User: The target is a DUF3368 domain-containing protein from Bacteroidota, possibly just one domain of it, and the binder is a nanobody.

Target sequence: MPDQEKQIEQIDWIKVKAPQDQGMIVQLLEKIGLGEAESIVLAMEEQAKYLIIDEYKGRMIADSYGIKIVGILGVLIQAKQKGAISAAKPHIDQLIEIGFRLDKKLIERVLKGLGEL

Starting nanobody: QVQLVESGGGLVQAGGSLRLSCAVSGRTDSIVIVGWFRQAPGKEREFVATIVWSDGSTLYADSVKGRFTISRDTAKNMVFLQMNSLKIEDTALYYCAVETLEFDDDSGFTLFKFYWGQGTQVTVSS

Here is the predicted structure of the unmutated complex.
Amino acid sequence: MPDQEKQIEQIDWIKVKAPQDQGMIVQLLEKIGLGEAESIVLAMEEQAKYLIIDEYKGRMIADSYGIKIVGILGVLIQAKQKGAISAAKPHIDQLIEIGFRLDKKLIERVLKGLGEL
Amino acid sequence: QVQLVESGGGLVQAGGSLRLSCAVSGRTDSIVIVGWFRQAPGKEREFVATIVWSDGSTLYADSVKGRFTISRDTAKNMVFLQMNSLKIEDTALYYCAVETLEFDDDSGFTLFKFYWGQGTQVTVSS
């Protein structure tokens, strides 16, 4: 099966980029994983409005740089409310399958609120 | 908005114990994770321990594993840090931090937000 990175690269509305500031990545690796470190550095290089990180320490570090952190479940809630998707559950299941770590009780709360549980 | 009040700091001899408390008030229905952090003079603020509000699961910094215990009382919106076998290097200003997941009217998204207390001083003497 393709790994998480290869699955994401096949999605046409997602652009895959690598951050350039390797020195900052090395500093952040002392505190968080590579994916989180690269995401934070990329968000700063691209002046991103929002960042999605599924790990607490990564979110806290992103917050310390003033980066607004969107919950991926919140994105799915809004997408359903705007009619862009018909249900959130299949997308949540897909995120888990590709390696996102999501709090089970938070998922249940979201699905219940959307009428999908 | 969430407000945090830490207490329980003080002066203690090496090998001693202290128990820190964090009272969380305000919009407490959106709490996801509560943690303890510390900052020694001239150093960056560092992670000590977290507890997931919903299921009570915990994570500790390696430097405090086996000596510190985080716990919570969800009925009273309290979080505690029991610090045993204190060392001089545990001297720091200890902060409680709350992570929430809140609907943000301006953006229309649900955002993670962090709230910090003012800290409580722990001083460990030889």
């Amino acid at each position: 099966m393709p790994d998480q990175e290869k699955q994401i690269e096949q999605i046409d509305w997602i652009k895959v980029k690598a951050p350039q500031d390797q020195g900052m990545i090395v500093q952040l690796l002392e505190k968080i994983g590579l994916g989180e470190a690269e995401s934070i550095v990329l968000a700063m290089e691209e002046q991103a409005k929002y960042l999605i990180i599924d790990e607490y320490k990564g979110r806290m570090i992103a917050d310390s740089y003033g980066i607004k952190i969107v919950g991926i479940l919140g994105v799915l809630i809004q997408a359903k409310q705007k009619g862009a998707i018909s249900a959130a559950k299949p997308h949540i299941d897909q995120l888990i399958e590709i390696g996102f770590r999501l709090d089970k009780k938070l998922i249940e709360r979201v699905l219940k609120g959307l009428g999908e549980l | 908005q969430v407000q945090l009040v830490e207490s329980g700091g003080g002066l203690v001899q090496a090998g001693g114990s202290l128990r820190l408390s964090c009272a969380v008030s305000g919009r407490t229905d959106s709490i996801v994770i509560v943690g303890w952090f510390r900052q020694a003079p001239g150093k960056e603020r560092e992670f000590v321990a977290t507890i997931v509000w919903s299921d009570g699961s915990t994570l500790y910094a390696d430097s405090v594993k086996g000596r510190f215990t985080i716990s919570r009382d969800t009925a009273k919106n309290m979080v505690f840090l029991q610090m045993n076998s204190l060392k001089i290097e545990d001297t720091a200003l200890y902060y409680c931090a709350v992570e929430t997941l809140e609907f943000d009217d301006d953006s229309g998204f649900t955002l993670f937000k962090f709230y910090w207390g003012q800290g409580t001083q722990v001083t460990v003497s030889s």

Where is the site?

Advisor: Numbering each chain sequentially, rather than by an antibody scheme, the site includes the target's helical Y56, R59, M60 and D63, its loop from K68 to G71, and Y50, Q78 and L106. The nanobody meets it mainly through CDR3 and framework residues. All structures and outcomes here come from prediction, with nothing measured in an assay.

User: The first candidate is I33E+S54F+K113F. Gain, loss or no change?

Advisor: A large predicted loss. In the parent sequence, meaning the best design so far, I33 in CDR1 rests against the target's Y56, S54 in CDR2 grazes its D103 and K105, and K113 in CDR3 has no lasting contact. The candidate cannot be placed reliably. Putting a charge beside the tyrosine ring may be costly, but no mutation can be singled out.

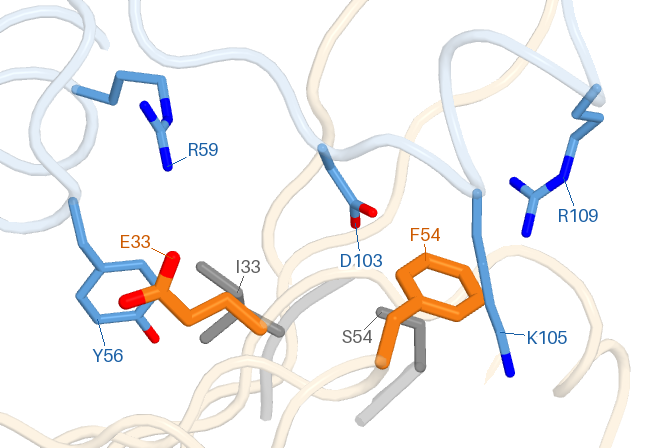
I33E and S54F near the target's Y56, R59, D103 and K105, with old side chains gray, new ones orange and target residues blue. Each close-up shows one of several predicted models, with close polar atoms joined by dashes; some don't hold up in repeat predictions, and the text doesn't count them.

User: Is the binder improved by S54R+F112W?

Advisor: It appears not; predicted binding worsens. R54 finds no steady partner. In CDR3, F112 lies against the target's R59, I69, V70 and G71. W112 keeps R59, I69 and a backbone hydrogen bond to I69, but loses V70 and G71. The larger ring may fit poorly, though S54R could also contribute.

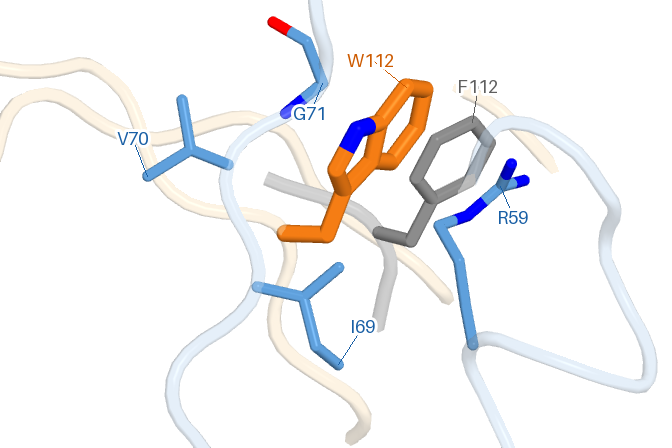
F112W beside the target's R59, I69, V70 and G71.

User: Which binds more tightly, F112Y or the parent sequence?

Advisor: Neither; they are predicted to be equivalent, so the parent stays. Tyrosine keeps phenylalanine's contacts, including the backbone bond to the target's I69. The six-membered ring seems sufficient, with the hydroxyl adding nothing evident.

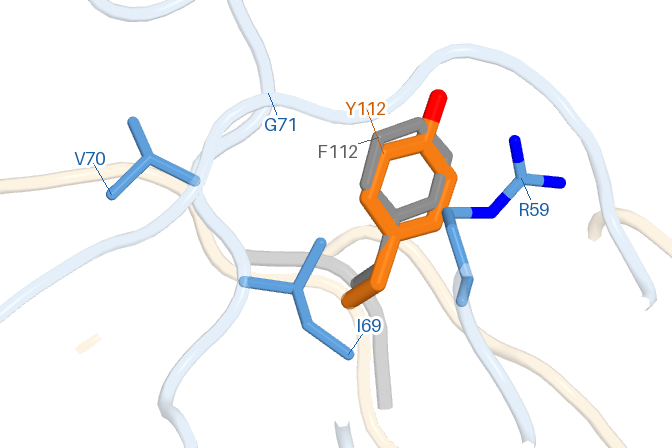
F112Y with the target's R59, I69, V70 and G71.

User: Does F109M bring a gain, a loss or no change?

Advisor: No change is predicted, and it is not kept. F109 in CDR3 sits against the target's Y50, V70, V75 and Q78, and methionine reaches all but V75. A flexible nonpolar side chain can apparently replace the ring.

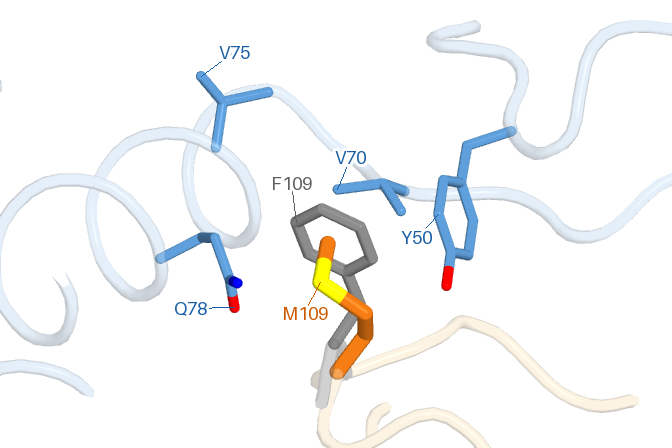
F109M among the target's Y50, V70, V75 and Q78.

User: Does I33E+E99D improve the binder?

Advisor: It appears not; predicted binding is far worse. Like E99 in CDR3, D99 touches the target's Y56 and forms a salt bridge with its R59. E33 now does both too. The backbone at binder G35 and A97 gains hydrogen bonds to Y56, while binder F114 loses contact with that ring. Crowding acidic groups there may disturb the packing enough to outweigh the new bonds.

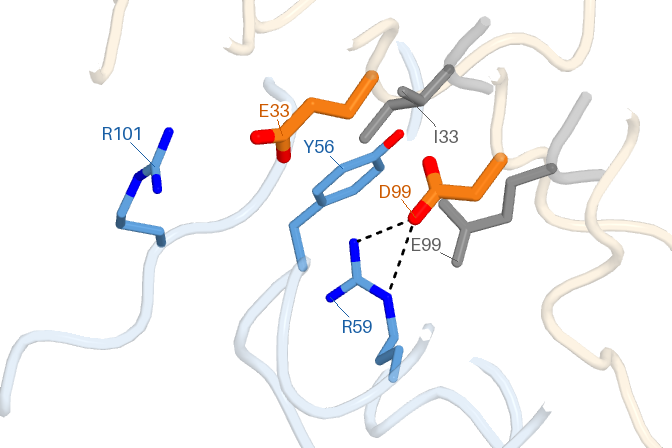
I33E and E99D near the target's Y56, R59 and R101.

User: How does F109H compare with the parent sequence?

Advisor: The parent is predicted to bind far more tightly. Histidine still touches the target's Y50 and Q78, even hydrogen bonding to Q78, but leaves V70 and V75. Since methionine is tolerated, the likely problem is a polar ring on a largely nonpolar patch.

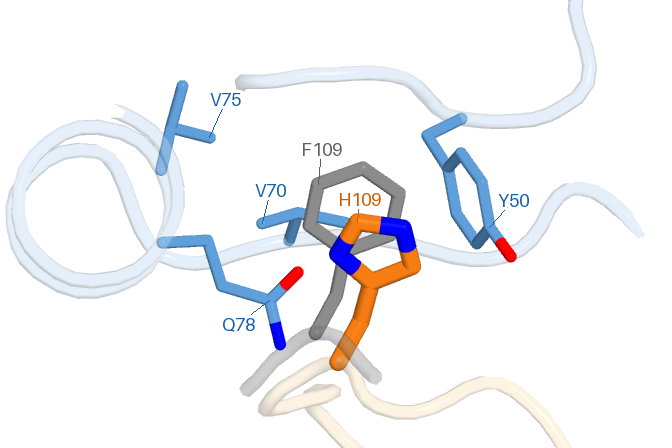
F109H beside the target's Y50, V70, V75 and Q78.

User: Gain, loss or no change from S107D?

Advisor: A predicted gain, and this becomes the parent sequence. S107 in CDR3 simply rests on the target's Y50. Aspartate keeps that contact, hydrogen bonds to Y50, and lies against the target's K68 in a salt bridge. A carboxylate plausibly suits a spot offering both a hydroxyl and a positive charge.

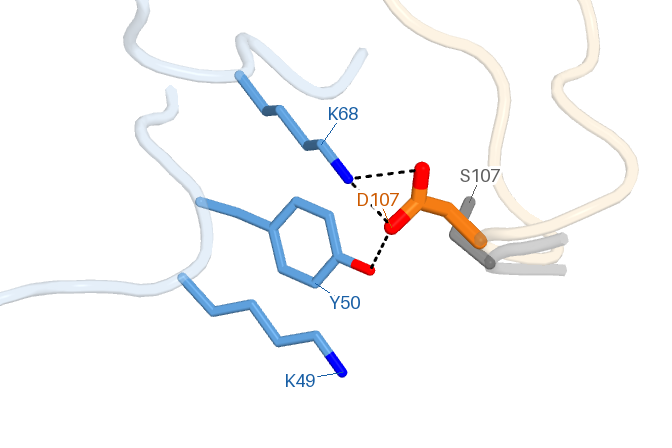
S107D near the target's K49, Y50 and K68.

User: Is the new parent improved by S54W+E99Y?

Advisor: It appears not; the prediction is far worse. In this parent, S54 hydrogen bonds to the target's D103 and E99 pairs with its R59. Bulky aromatics replace both polar groups, and no dependable binding arrangement emerges, so either could be responsible.

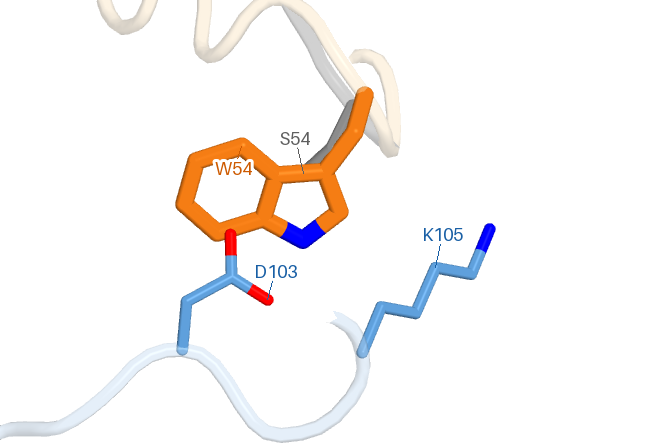
S54W near the target's D103 and K105, with the variant laid onto the earlier design's pose.

User: Between G108A and the parent sequence, which binds more tightly?

Advisor: The parent is expected to. Either residue at this CDR3 position makes a backbone hydrogen bond to the target's Q78. Elsewhere, binder L101 settles against the target's L106, and binder F109 slips off its V75. The loop may shift a little, but the contacts do not clearly explain the loss.

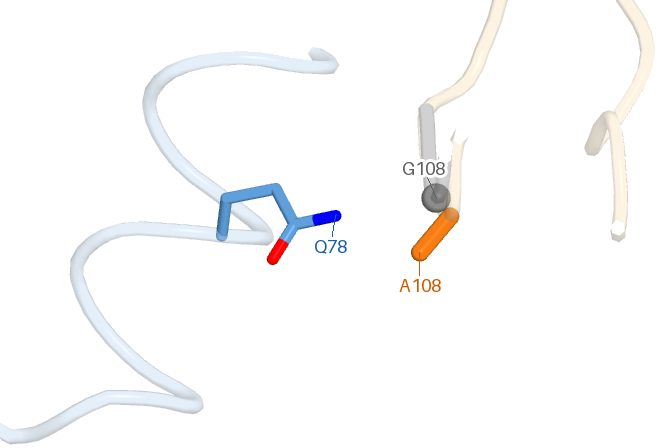
G108A beside the target's Q78.

User: Is F114T a gain, a loss or neither?

Advisor: A predicted loss. F114 in CDR3 spans the target's Y56, R59, M60 and D63, whereas threonine reaches only M60. A small side chain probably leaves too much of that helix face uncovered.

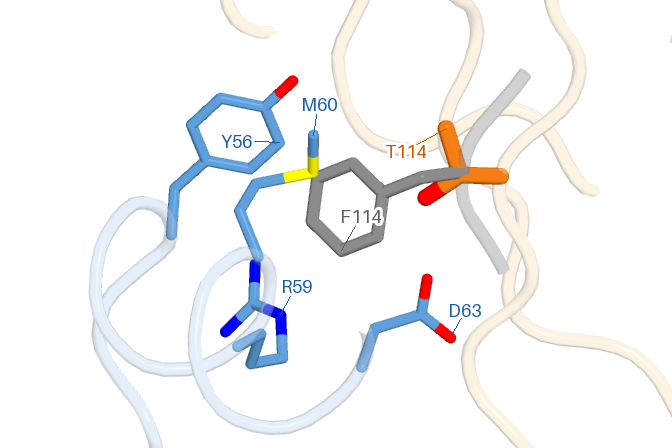
F114T against the target's Y56, R59, M60 and D63.

User: Does E99D+L101Y+F109Y make a better binder?

Advisor: It appears not; it fares far worse in prediction, with no trustworthy placement. The mutations shorten the acid that pairs with the target's R59, enlarge a CDR3 residue skimming its G71 and L106, and add a hydroxyl near its V70 and V75. Their effects cannot be separated.

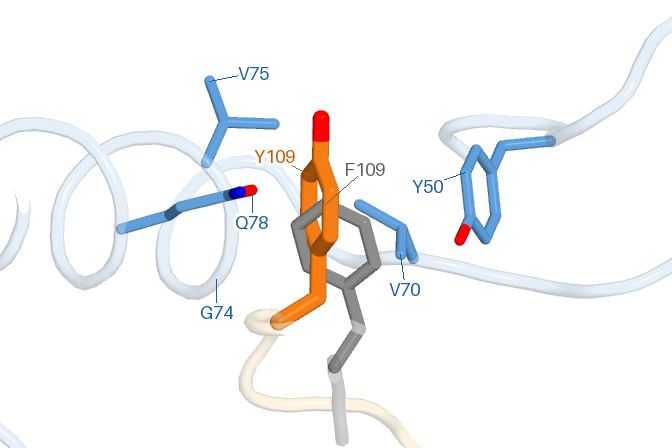
F109Y near the target's Y50, V70, G74, V75 and Q78.

User: Compare E99W+L111M with the parent sequence: which holds the target more tightly?

Advisor: The parent, by a wide predicted margin. Its L111, in CDR3, nestles against the target's Y50, K68 and V70. The candidate's position is too uncertain to give contacts. Tryptophan cannot form E99's salt bridge with the target's R59, a plausible cause, although L111M may share the blame.

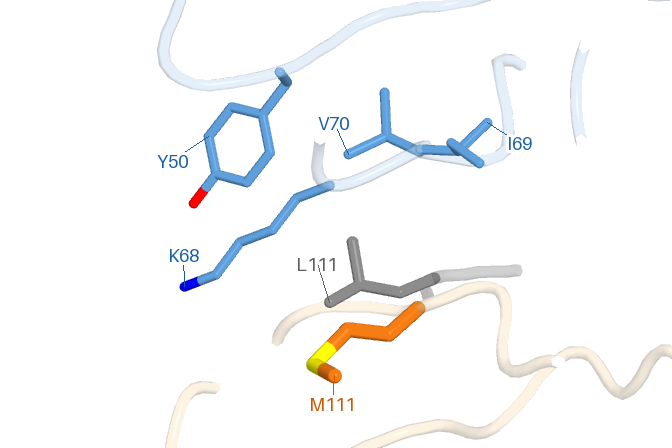
L111M near the target's Y50, K68, I69 and V70, with the variant superimposed on the earlier design's pose.

User: Gain, loss or no change from L101Y+F109L+T110W?

Advisor: A predicted gain, and all three mutations carry forward. Where L101 only skims the target, Y101 lies against its G71 and L106 and hydrogen bonds to the backbone of G71 and G74. W110, also in CDR3, keeps threonine's backbone bond to G71 and covers G74. Meanwhile L109 retains only the target's Y50, and binder F112 loses its V70 contact.

Glycines leave backbone exposed, which may suit broad rings and a hydroxyl. Credit belongs to the set, though, and L101Y also occurs in an earlier losing combination, so context matters.

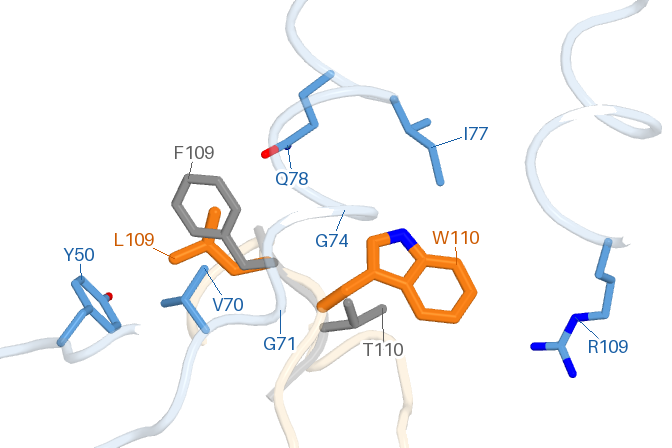
T110W and F109L with the target's Y50, V70, G71, G74, I77 and Q78.

User: Is the binder improved by V32I+E102D?

Advisor: It appears so in prediction, and this is the next parent sequence. V32 in CDR1 has no steady contact, while I32 just brushes the target's L106. Neither acid at CDR3 position 102 engages the target. Binder W110 gains contact with the target's Q78, so the benefit may be indirect; these small changes leave it largely unexplained.

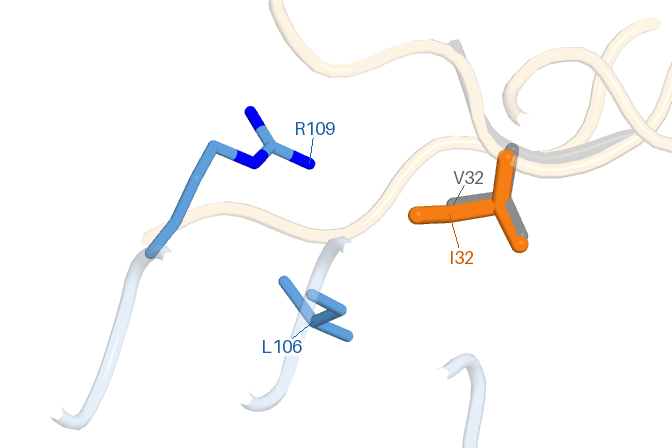
V32I near the target's L106 and R109.

User: Which binds more tightly, the reversion D107S or the parent sequence?

Advisor: The parent is predicted to. Serine gives up the salt bridge to the target's K68 and the hydrogen bond to its Y50, which it now hardly reaches. Other contacts shift: binder G108 loses its bond to Q78, binder Y101 moves from G71 toward the V70 backbone, and binder R27 nears the target's like-charged R109. Aspartate is thus favored in both backgrounds, perhaps partly by steadying the loop.

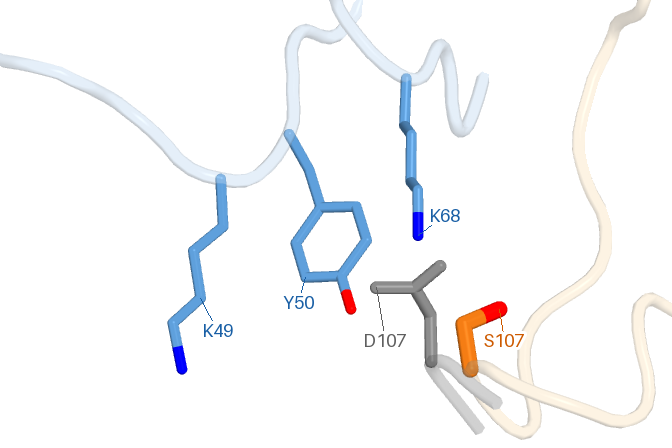
D107S beside the target's K49, Y50 and K68.

User: Does Y101V give a gain, a loss or no change?

Advisor: A predicted loss. Valine cannot make tyrosine's hydrogen bonds to the target's G71 and G74 backbone, and only grazes its L106. Binder F112 regains the target's V70, but binder D29 loses a backbone bond to its R109. This isolates position 101 and suggests that tyrosine's reach and hydroxyl are useful.

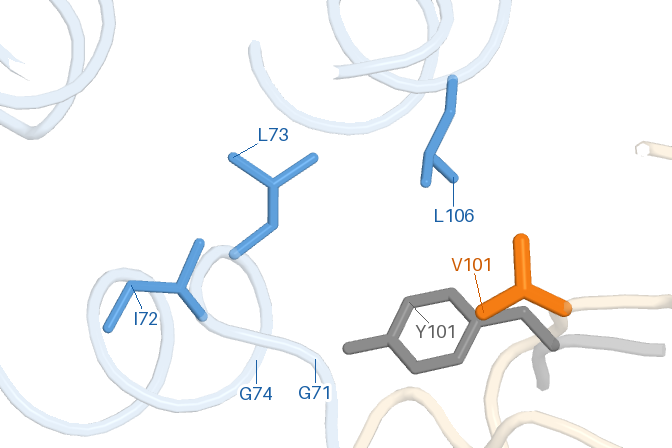
Y101V near the target's G71, I72, L73, G74 and L106.

User: Does D29P+G108L improve the binder?

Advisor: It appears not; predicted binding is about the same, so the parent stays. Proline at CDR1 position 29 drops the backbone bond to the target's R109, while L108 keeps the one to its Q78. Unless the mutations offset each other, the R109 bond looks dispensable, and the G108A loss is unlikely to reflect a simple lack of room.

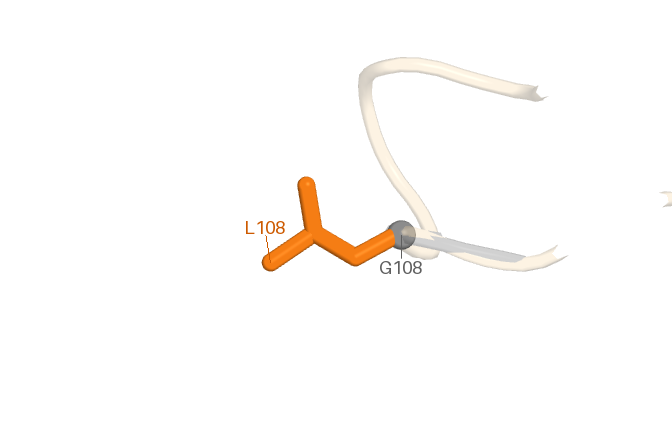
G108L, with no target residue close enough to be drawn.

User: Which design is best overall, and what does this target want from a binder?

Advisor: The best carries V32I+L101Y+E102D+S107D+F109L+T110W. It is predicted to bind far better than the start, with a confidently modelled interface.

Final nanobody: QVQLVESGGGLVQAGGSLRLSCAVSGRTDSIIIVGWFRQAPGKEREFVATIVWSDGSTLYADSVKGRFTISRDTAKNMVFLQMNSLKIEDTALYYCAVETYDFDDDDGLWLFKFYWGQGTQVTVSS

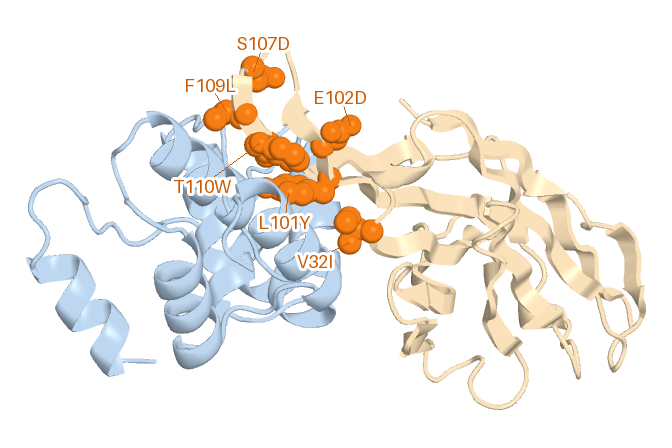
The whole final complex, with the target pale blue, the binder pale orange and side chains that differ from the start as orange spheres.

The predictions favor a CDR3 that hydrogen bonds through its backbone to the target's I69 and G71, using binder positions 112 and 110, and lays aromatic rings around them. That means phenylalanine or tyrosine at 112, tyrosine at 101 reaching the target's G71 and G74 backbone, and phenylalanine at 114 across its Y56, R59, M60 and D63. Tryptophan at 110 fits too, though it is supported only in combination. Binder I33, F37 and W116 complete the nonpolar cover over the target's Y56 and M60.

They also favor well-placed acids. Aspartate at binder position 107, facing the target's Y50 and K68, has the clearest support. Binder E99, paired with the target's R59, looks worth keeping: every candidate that changes it fares far worse, although each has other mutations. Position 109 appears to want a nonpolar side chain, with no need for a ring.

The predictions argue against histidine at 109, small side chains at 101 or 114, and alanine at 108. Less firmly, since these come only in combinations, they discourage an acid at 33, bulky residues at 54 and tryptophan at 112. An added hydrogen bond or salt bridge does not appear to help when it costs nonpolar packing.